# Side-chain replacements in a minibinder against a DUF6314 domain-containing protein

The target is a DUF6314 domain-containing protein.

Target sequence: MGGFWPVADVLAHLAGRWRVERDVRDLAGGAEGRFEGVTVFGPLDGGGLLHEESGTFTWYGVTRPATRTLRFLPGDAPGTADVRFADGRPFHALDLTSGRYVADHPCAADFYRGEFTVADADHWRTVWRVGGPAKDLVLTTDYVREG

Starting binder sequence: MTLEEALELVKEFEKEMEEVKKKSGLKVYSLPLKIEIDENGDKYLVKKMPVEIMGGNPYEFILRIKID

This is the structural model for those sequences.
């Protein structure tokens, strides 16, 4: 219960290792996906963090190891981040000074909206809505610090 | 496992991911098959099939098999 946990410095807060549980709901088709694994935010040269996530993804009855990568660079304002795709293209800003943030990312005909909430020092959550002509997905993720 | 046995598992993996593609409507890619050798000299046949959930941030589904 409660409000959001303020985070003055996103990169300092996220650095390290997190257990990840993610549900993927396909609102158009009604199927569910599940990812369970670990995200490691390790240092990048020049500042920022490399977000490397690995684990097991089950979707449409297929269960396989799966990975993904993002780059979290220092943001425009102190304590914020400029989140980039693995190839360096812009994705979204991240400012958790109030413990909550809403990110929007238009991409061609698709639209991504992410709500970030920080529950405490060791738990944060995202809800991404991914919409477009061919997709309507909700990705709900819980991150729990693993030491 | 023999290379022949591992290649059959790759075919099954490809069939699985084709079903994911059909059912999800998402783009699914097929990266080239590779042989990787780890620091102990063990050989692995590796197949990766990325799925585009959020544009530039695909999940790479992976089959990695130790071979003789």
């Amino acid at each position: 219960m409660g409000g959001f946990w303020p985070v003055a410095d996103v990169l300092a807060h996220l650095a390290g290792r997190w257990r990840v549980e993610r549900d993927v709901r396909d609102l158009a088709g009604g199927a569910e996906g599940r990812f369970e694994g670990v995200t490691v935010f390790g240092p990048l040269d020049g500042g920022g963090l490399l977000h490397e996530e690995s684990g097991t993804f089950t979707w449409y009855g297929v269960t396989r190891p799966a990975t993904r990568t993002l780059r979290f660079l220092p943001g425009d304002a102190p304590g914020t981040a400029d989140v980039r795709f693995a190839d360096g293209r812009p994705f979204h800003a991240l400012d958790l000074t109030s413990g909550r943030y809403v990110a929007d990312h238009p991409c061609a005909a698709d639209f991504y909206r992410g709500e970030f909430t920080v529950a405490d020092a060791d738990h944060w959550r995202t809800v991404w809505r991914v919409g477009g002509p061919a997709k309507d997905l909700v990705l709900t993720t819980d991150y729990v610090r693993e030491g | 496992m023999t290379l022949e046995e591992a290649l059959e598992l790759v075919k099954e993996f490809e069939k699985e991911m084709e079903e994911v593609k059909k059912k999800s409507g998402l783009k699914v890619y097929s990266l080239p098959l590779k042989i990787e050798i780890d620091e102990n000299g063990d050989k692995y046949l590796v197949k990766k099939m990325p799925v585009e959930i959020m544009g530039g941030n695909p999940y790479e589904f992976i089959l990695r098999i130790k071979i003789d």

All structures here are modeled, and every effect on binding is a prediction rather than a measurement.

## F13D

The first variant puts aspartate in place of Phe13, a residue of binder helix 1 that rests against target Arg64. The replacement is predicted to destabilize the complex, so the starting design remains the running best. Asp13 forms a salt bridge with the same arginine, but the helix loses contacts with target Tyr60 and Val62. An aromatic face against arginine may seat the helix better than a charge pair does.

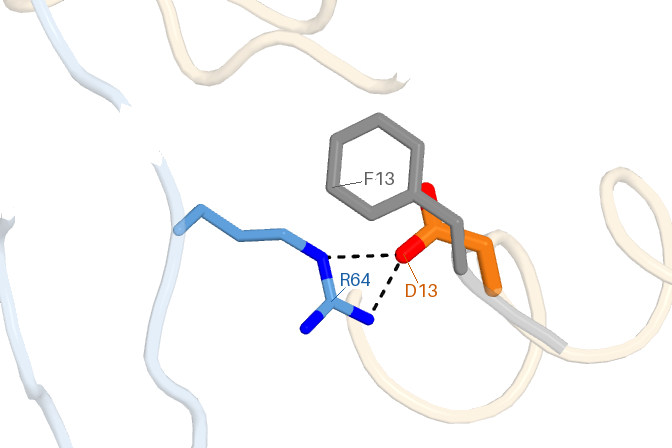
F13D beside target Arg64, with the old side chain in gray, the new one in orange and the target residue in blue. These views use one predicted model apiece and draw its polar contacts as dashes; the discussion ignores those that don't recur across predictions.

## G56P/Y59V

Binder loop residue Gly56, which grazes target Phe85 and Arg89, becomes proline, and Tyr59 in strand 4 becomes valine. The tyrosine hydrogen-bonds to target Arg22, Glu53 and Arg68 and lies against Phe35, Phe57 and Thr67. Expected affinity is about the same, and the pair is not kept. Pro56 meets target Phe85 and Cys107, while Val59 retains only Phe57, so a gain may offset a loss.

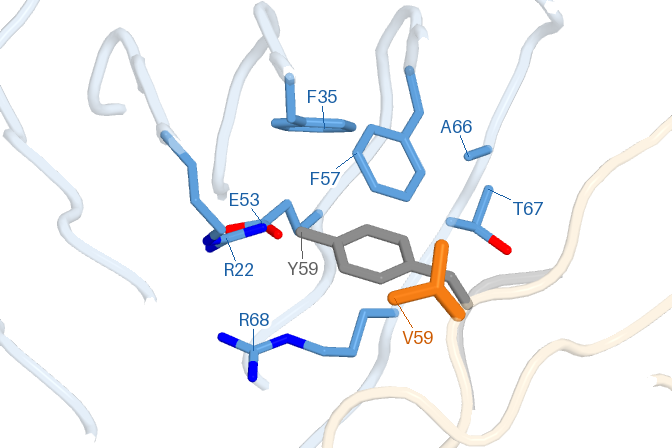
Y59V with target Arg22, Phe35, Glu53, Phe57 and Arg68.

## Y59F

Phenylalanine removes just the hydroxyl from binder Tyr59, the hydrogen-bonding partner of target Arg22, Glu53 and Arg68. Predicted stability hardly changes, and tyrosine stays. The new ring contacts target Arg22, Arg68 and Leu139 without those bonds, suggesting that they contribute little overall.

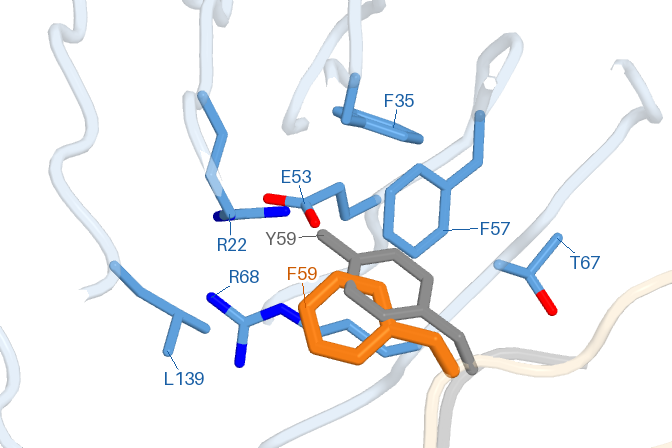
Y59F among target Arg22, Glu53, Arg68 and Leu139.

## E52D

Glu52, a binder loop residue in marginal contact with target Lys135, is shortened to aspartate. This is expected to leave affinity much as it is, and it is not adopted. Asp52 is just as peripheral, which probably explains the indifference.

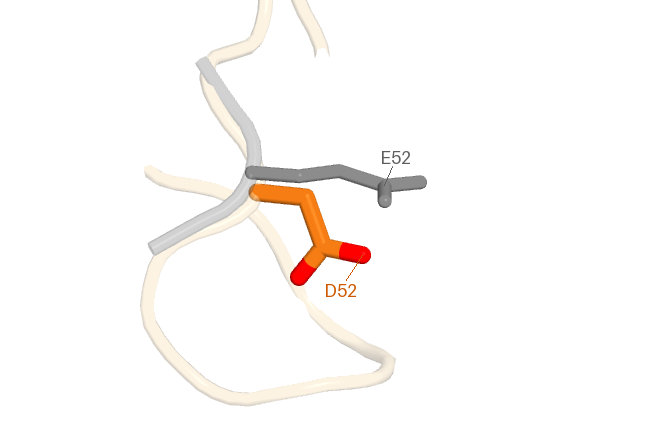
E52D, with no target residue near enough to be drawn.

## I62E

In binder strand 4, Ile62 shares a backbone hydrogen bond with target Pro65. Replacing it with glutamate has no clear effect on predicted stability, and the running best stands. Glu62 keeps the bond, as is plausible for an interaction that uses only main-chain atoms.

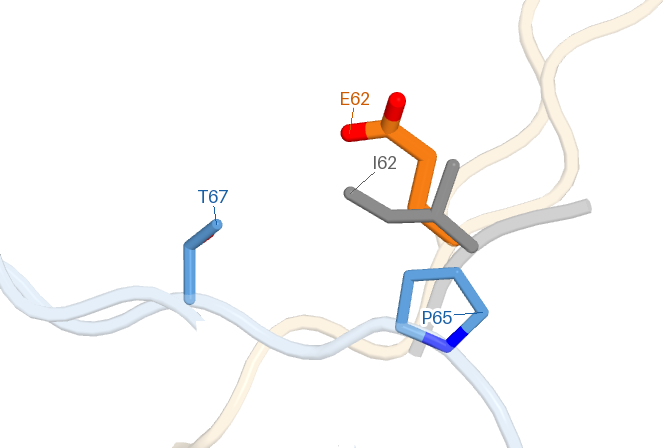
I62E alongside target Pro65 and Thr67.

## N57P/Y59I

Proline replaces binder Asn57, whose loop side chain lies against target Arg68, Leu70 and Phe85, and isoleucine replaces Tyr59 beside target Phe35 and Phe57. Together they are expected to reduce affinity, and both are dropped. The binder cannot be placed reliably, so its new contacts are unknown. Since the similar valine is tolerated at position 59 in another pair, proline's backbone restriction is the likelier cause, though it is not tested alone.

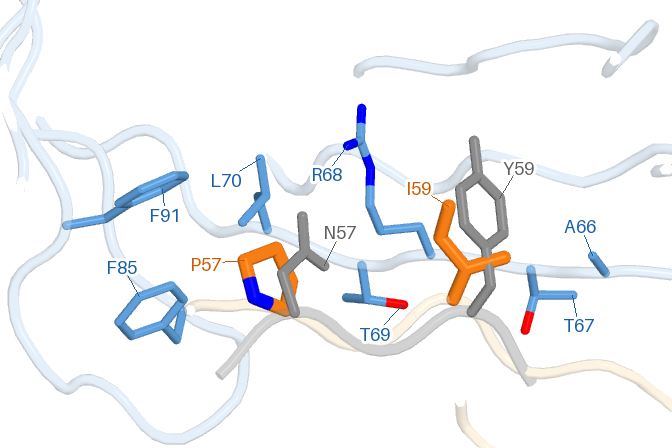
N57P/Y59I with target Thr67, Arg68, Leu70 and Phe85.

## M54G

Binder Met54 reaches from its loop to target Phe91 and Trp128. Its replacement by glycine is predicted to destabilize the complex, so methionine is retained. Gly54 only skims target Arg68, Tyr112 and Val130. Removing the side chain probably leaves an aromatic patch uncovered and may also loosen the loop.

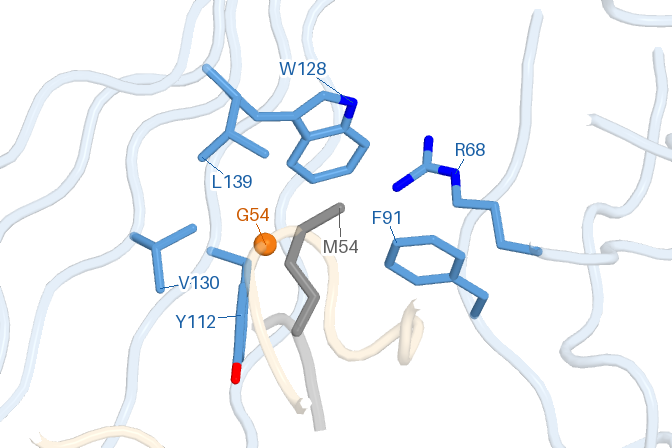
M54G with target Phe91, Tyr112, Trp128 and Val130.

## L63A

Leu63 in binder strand 4, which scarcely reaches target Arg64, is trimmed to alanine. The change is expected to enhance affinity, and this variant becomes the running best. Ala63 has the same slight contact, so the interface contacts do not explain the gain.

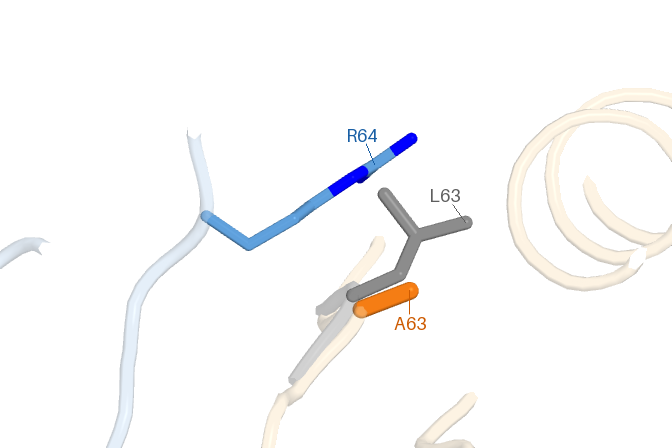
L63A near target Arg64.

## S24K/E60S

Binder Ser24, set against target Tyr60 from helix 1, becomes lysine, while binder Glu60, backbone-bonded to target Thr67, becomes serine. The pair is predicted to destabilize the complex severely and is discarded. Ser60 keeps the strand bond and Lys24 gains a salt bridge to target Asp26, but binder Lys23 loses its contact with target Tyr60. A long, charged side chain may fit poorly at position 24, although either replacement could be responsible.

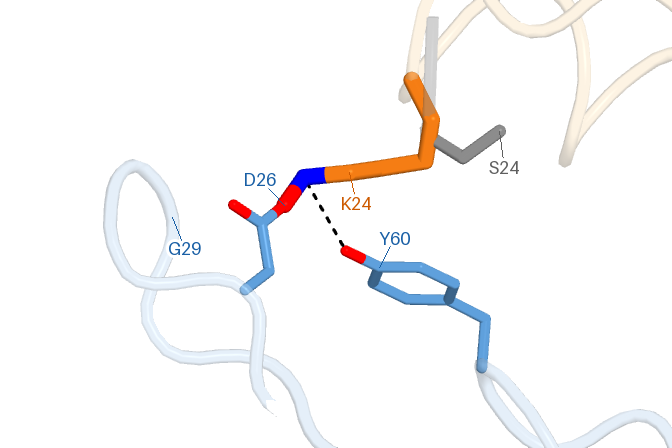
S24K with target Asp26, Gly29 and Tyr60.

## Y59E

Glutamate now replaces binder Tyr59, which in the running best hydrogen-bonds to target Arg22 and Glu53 and adjoins Phe35 and Phe57. No appreciable change in affinity is expected, and tyrosine remains. Glu59 forms a salt bridge with target Arg68 but also approaches the negative charge of target Glu53, so attraction and repulsion may roughly cancel.

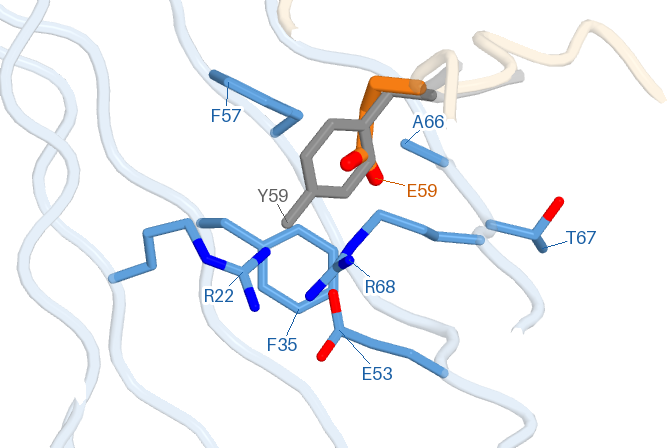
Y59E among target Arg22, Glu53, Phe57 and Arg68.

## L3K/L26D

Binder Leu3, in helix 1 with no persistent target contact, becomes lysine, and loop residue Leu26, which leans on target Trp59 and Lys135, becomes aspartate. This variant is predicted to stabilize the complex, and both replacements join L63A in the running best. Binder Asp26 hydrogen-bonds to the tryptophan and forms a salt bridge with target Lys135, while Lys3 finds no steady partner. The new polar bonds are a plausible source of the gain, but the two effects are not separated.

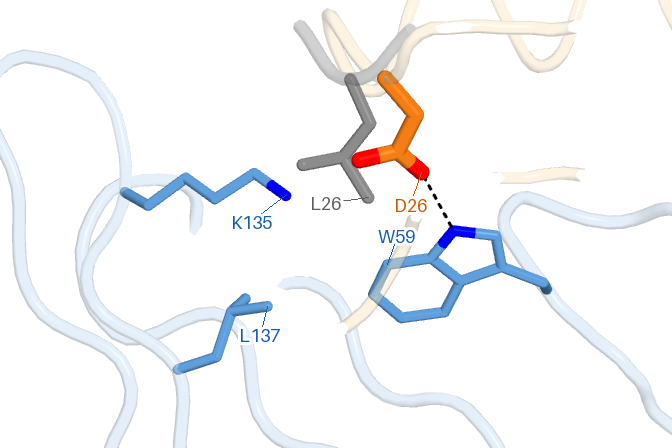
L26D with target Trp59, Lys135 and Leu137.

## I53W

Tryptophan replaces binder Ile53, a loop residue that nestles against target Phe57 and Trp59 and makes a backbone hydrogen bond to Lys135. The replacement is expected to reduce affinity and is not carried forward. Trp53 contacts target Val24, Phe57 and Leu139 but gives up Trp59 and the hydrogen bond. The larger ring apparently cannot sit where the compact isoleucine does.

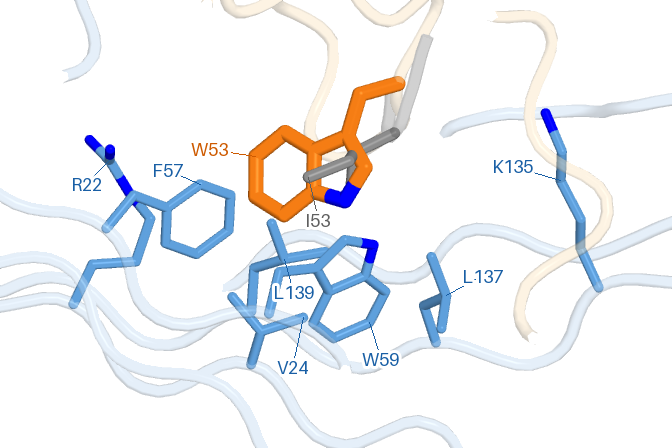
I53W with target Val24, Phe57, Trp59, Lys135 and Leu139.

## L7E/D26Y

Binder Leu7, a helix 1 residue without steady target contact, becomes glutamate, and binder Asp26, bonded to target Trp59 and Lys135, becomes tyrosine. A less stable complex is predicted, so the running best is unchanged. Tyr26 lies against target Trp59 and Leu137 but makes neither polar bond, and binder Ile53 loses its bond to target Lys135. Nonpolar contact may be a poor substitute here, though Glu7 could also disturb the binder's fold.

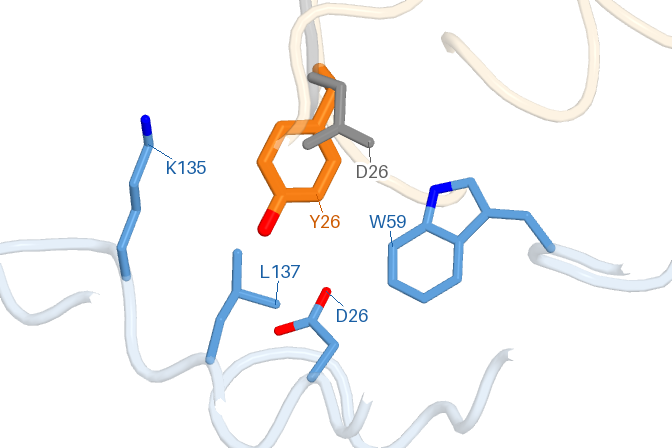
Binder D26Y with target Trp59, Lys135 and Leu137.

## F13E

Binder Phe13, still resting on target Arg64, is exchanged for glutamate. This is expected to reduce affinity sharply, and phenylalanine stays. No dependable binding arrangement emerges from the modeling. Taken with F13D, the result suggests that an acid cannot replace the ring, which may support the helix as well as cover the arginine.

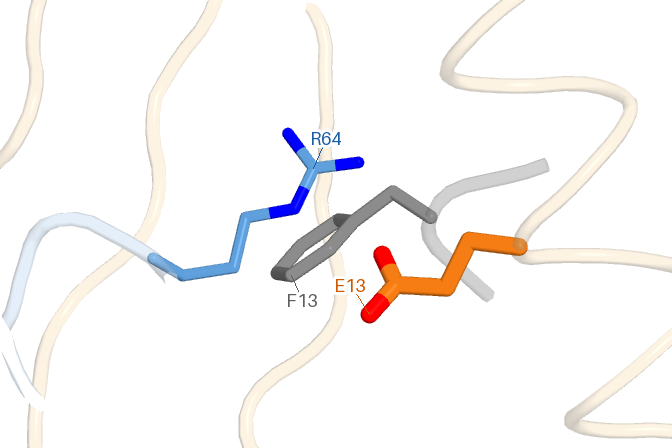
F13E, laid onto the earlier design's pose, beside target Arg64.

## N57Y

Tyrosine takes the place of binder Asn57 against target Arg68, Leu70 and Phe85. The complex is predicted to be about as stable as before, and asparagine is kept. Tyr57 preserves those contacts, reaches target Phe91 and hydrogen-bonds to Arg68. The contacts alone do not show why these additions bring no benefit.

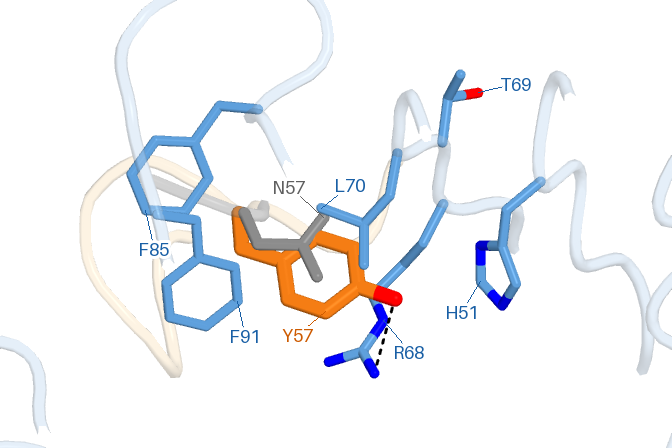
N57Y with target Arg68, Leu70, Phe85 and Phe91.

## F13D/F61W

Aspartate replaces binder Phe13 at target Arg64, and tryptophan replaces Phe61, which extends from strand 4 to target Phe57, Arg64 and Ala66. The combination is predicted to destabilize the complex greatly and is set aside. Its placement is too uncertain to assign contacts. F13D is already unfavorable alone in the starting design; the bulk of Trp61 may add to the penalty, but its share is unknown.

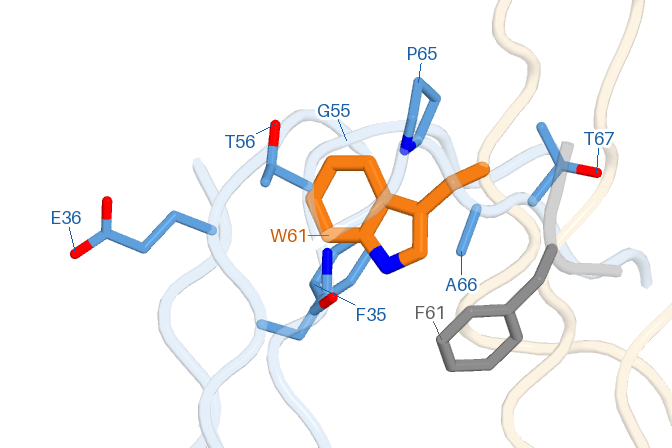
F61W, laid onto the earlier design's pose, with target Phe35, Phe57, Pro65 and Ala66.

## D26H/P50A

Binder Asp26, the polar partner of target Trp59 and Lys135, becomes histidine, and Pro50, in strand 3 with no lasting target contact, becomes alanine. The pair is expected to enhance affinity and enters the running best. His26 gives up the salt bridge but keeps a hydrogen bond to target Trp59 while lying against both Trp59 and Leu137. Histidine may thus combine aspartate's hydrogen bonding with tyrosine's ring contact. Ala50 has no steady target partner, yet could contribute by restoring a backbone amide hydrogen to the strand.

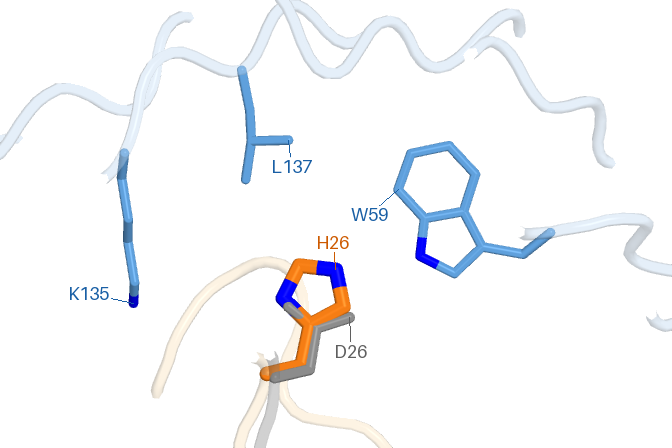
D26H with target Trp59, Lys135 and Leu137.

## S24D

Binder Ser24, next to target Tyr60, is changed to aspartate. A large reduction in affinity is expected, and serine is retained. Asp24 touches target Trp59 and Tyr60 and hydrogen-bonds to the tryptophan, while binder His26 loses its own bond to that residue. The two may compete for one partner, and together with S24K/E60S this suggests that position 24 accommodates larger, charged residues poorly.

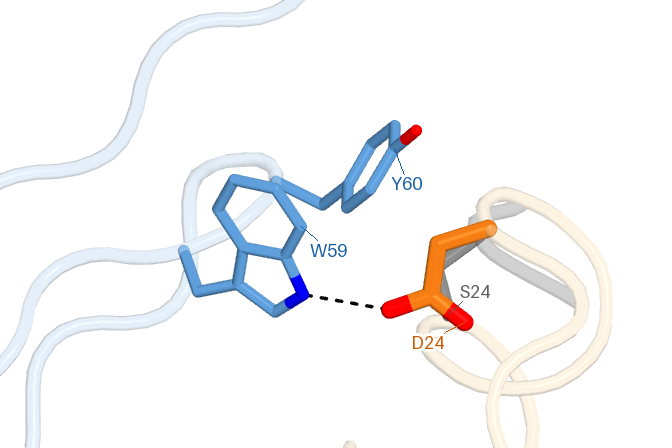
S24D beside target Trp59 and Tyr60.

## L3K/L26H/P50A/L63A

The best design overall carries these four replacements and is predicted to form a far more stable complex than the starting binder.

Final binder sequence: MTKEEALELVKEFEKEMEEVKKKSGHKVYSLPLKIEIDENGDKYLVKKMAVEIMGGNPYEFIARIKID

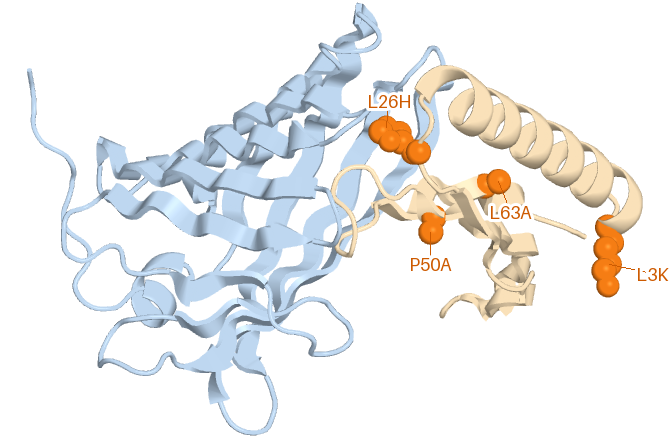
The whole final complex, with the target in pale blue, the binder in pale orange and side chains that differ from the start as orange spheres.

## What the predictions favor

On binder helix 1, the predictions favor an aromatic Phe13 against target Arg64 and a small, neutral Ser24 beside target Tyr60, with binder Glu16, Val20 and Lys23 completing that face. In the loops, they favor compact, hydrophobic Ile53 against target Phe57 and Trp59, and long, nonpolar Met54 at target Trp128. Binder position 26 does best in designs where it hydrogen-bonds to target Trp59, especially as histidine, although every replacement there comes with a second change.

Binder strand 4 attaches through backbone bonds from Glu60 and Ile62 to target Thr67 and Pro65, with binder Phe61 covering target Phe57. Despite its extensive contacts, binder position 59 accepts quite different side chains, and positions 52, 57 and 62 each tolerate the single replacement tried alone. Alanine is preferred to leucine at position 63, for no evident interfacial reason.

The predictions disfavor acids at binder position 13, charge at 24, tryptophan at 53, glycine at 54 and, less certainly, proline at 57. They also caution against adding a salt bridge or hydrogen bond at the expense of existing contacts with target Trp59 and Tyr60.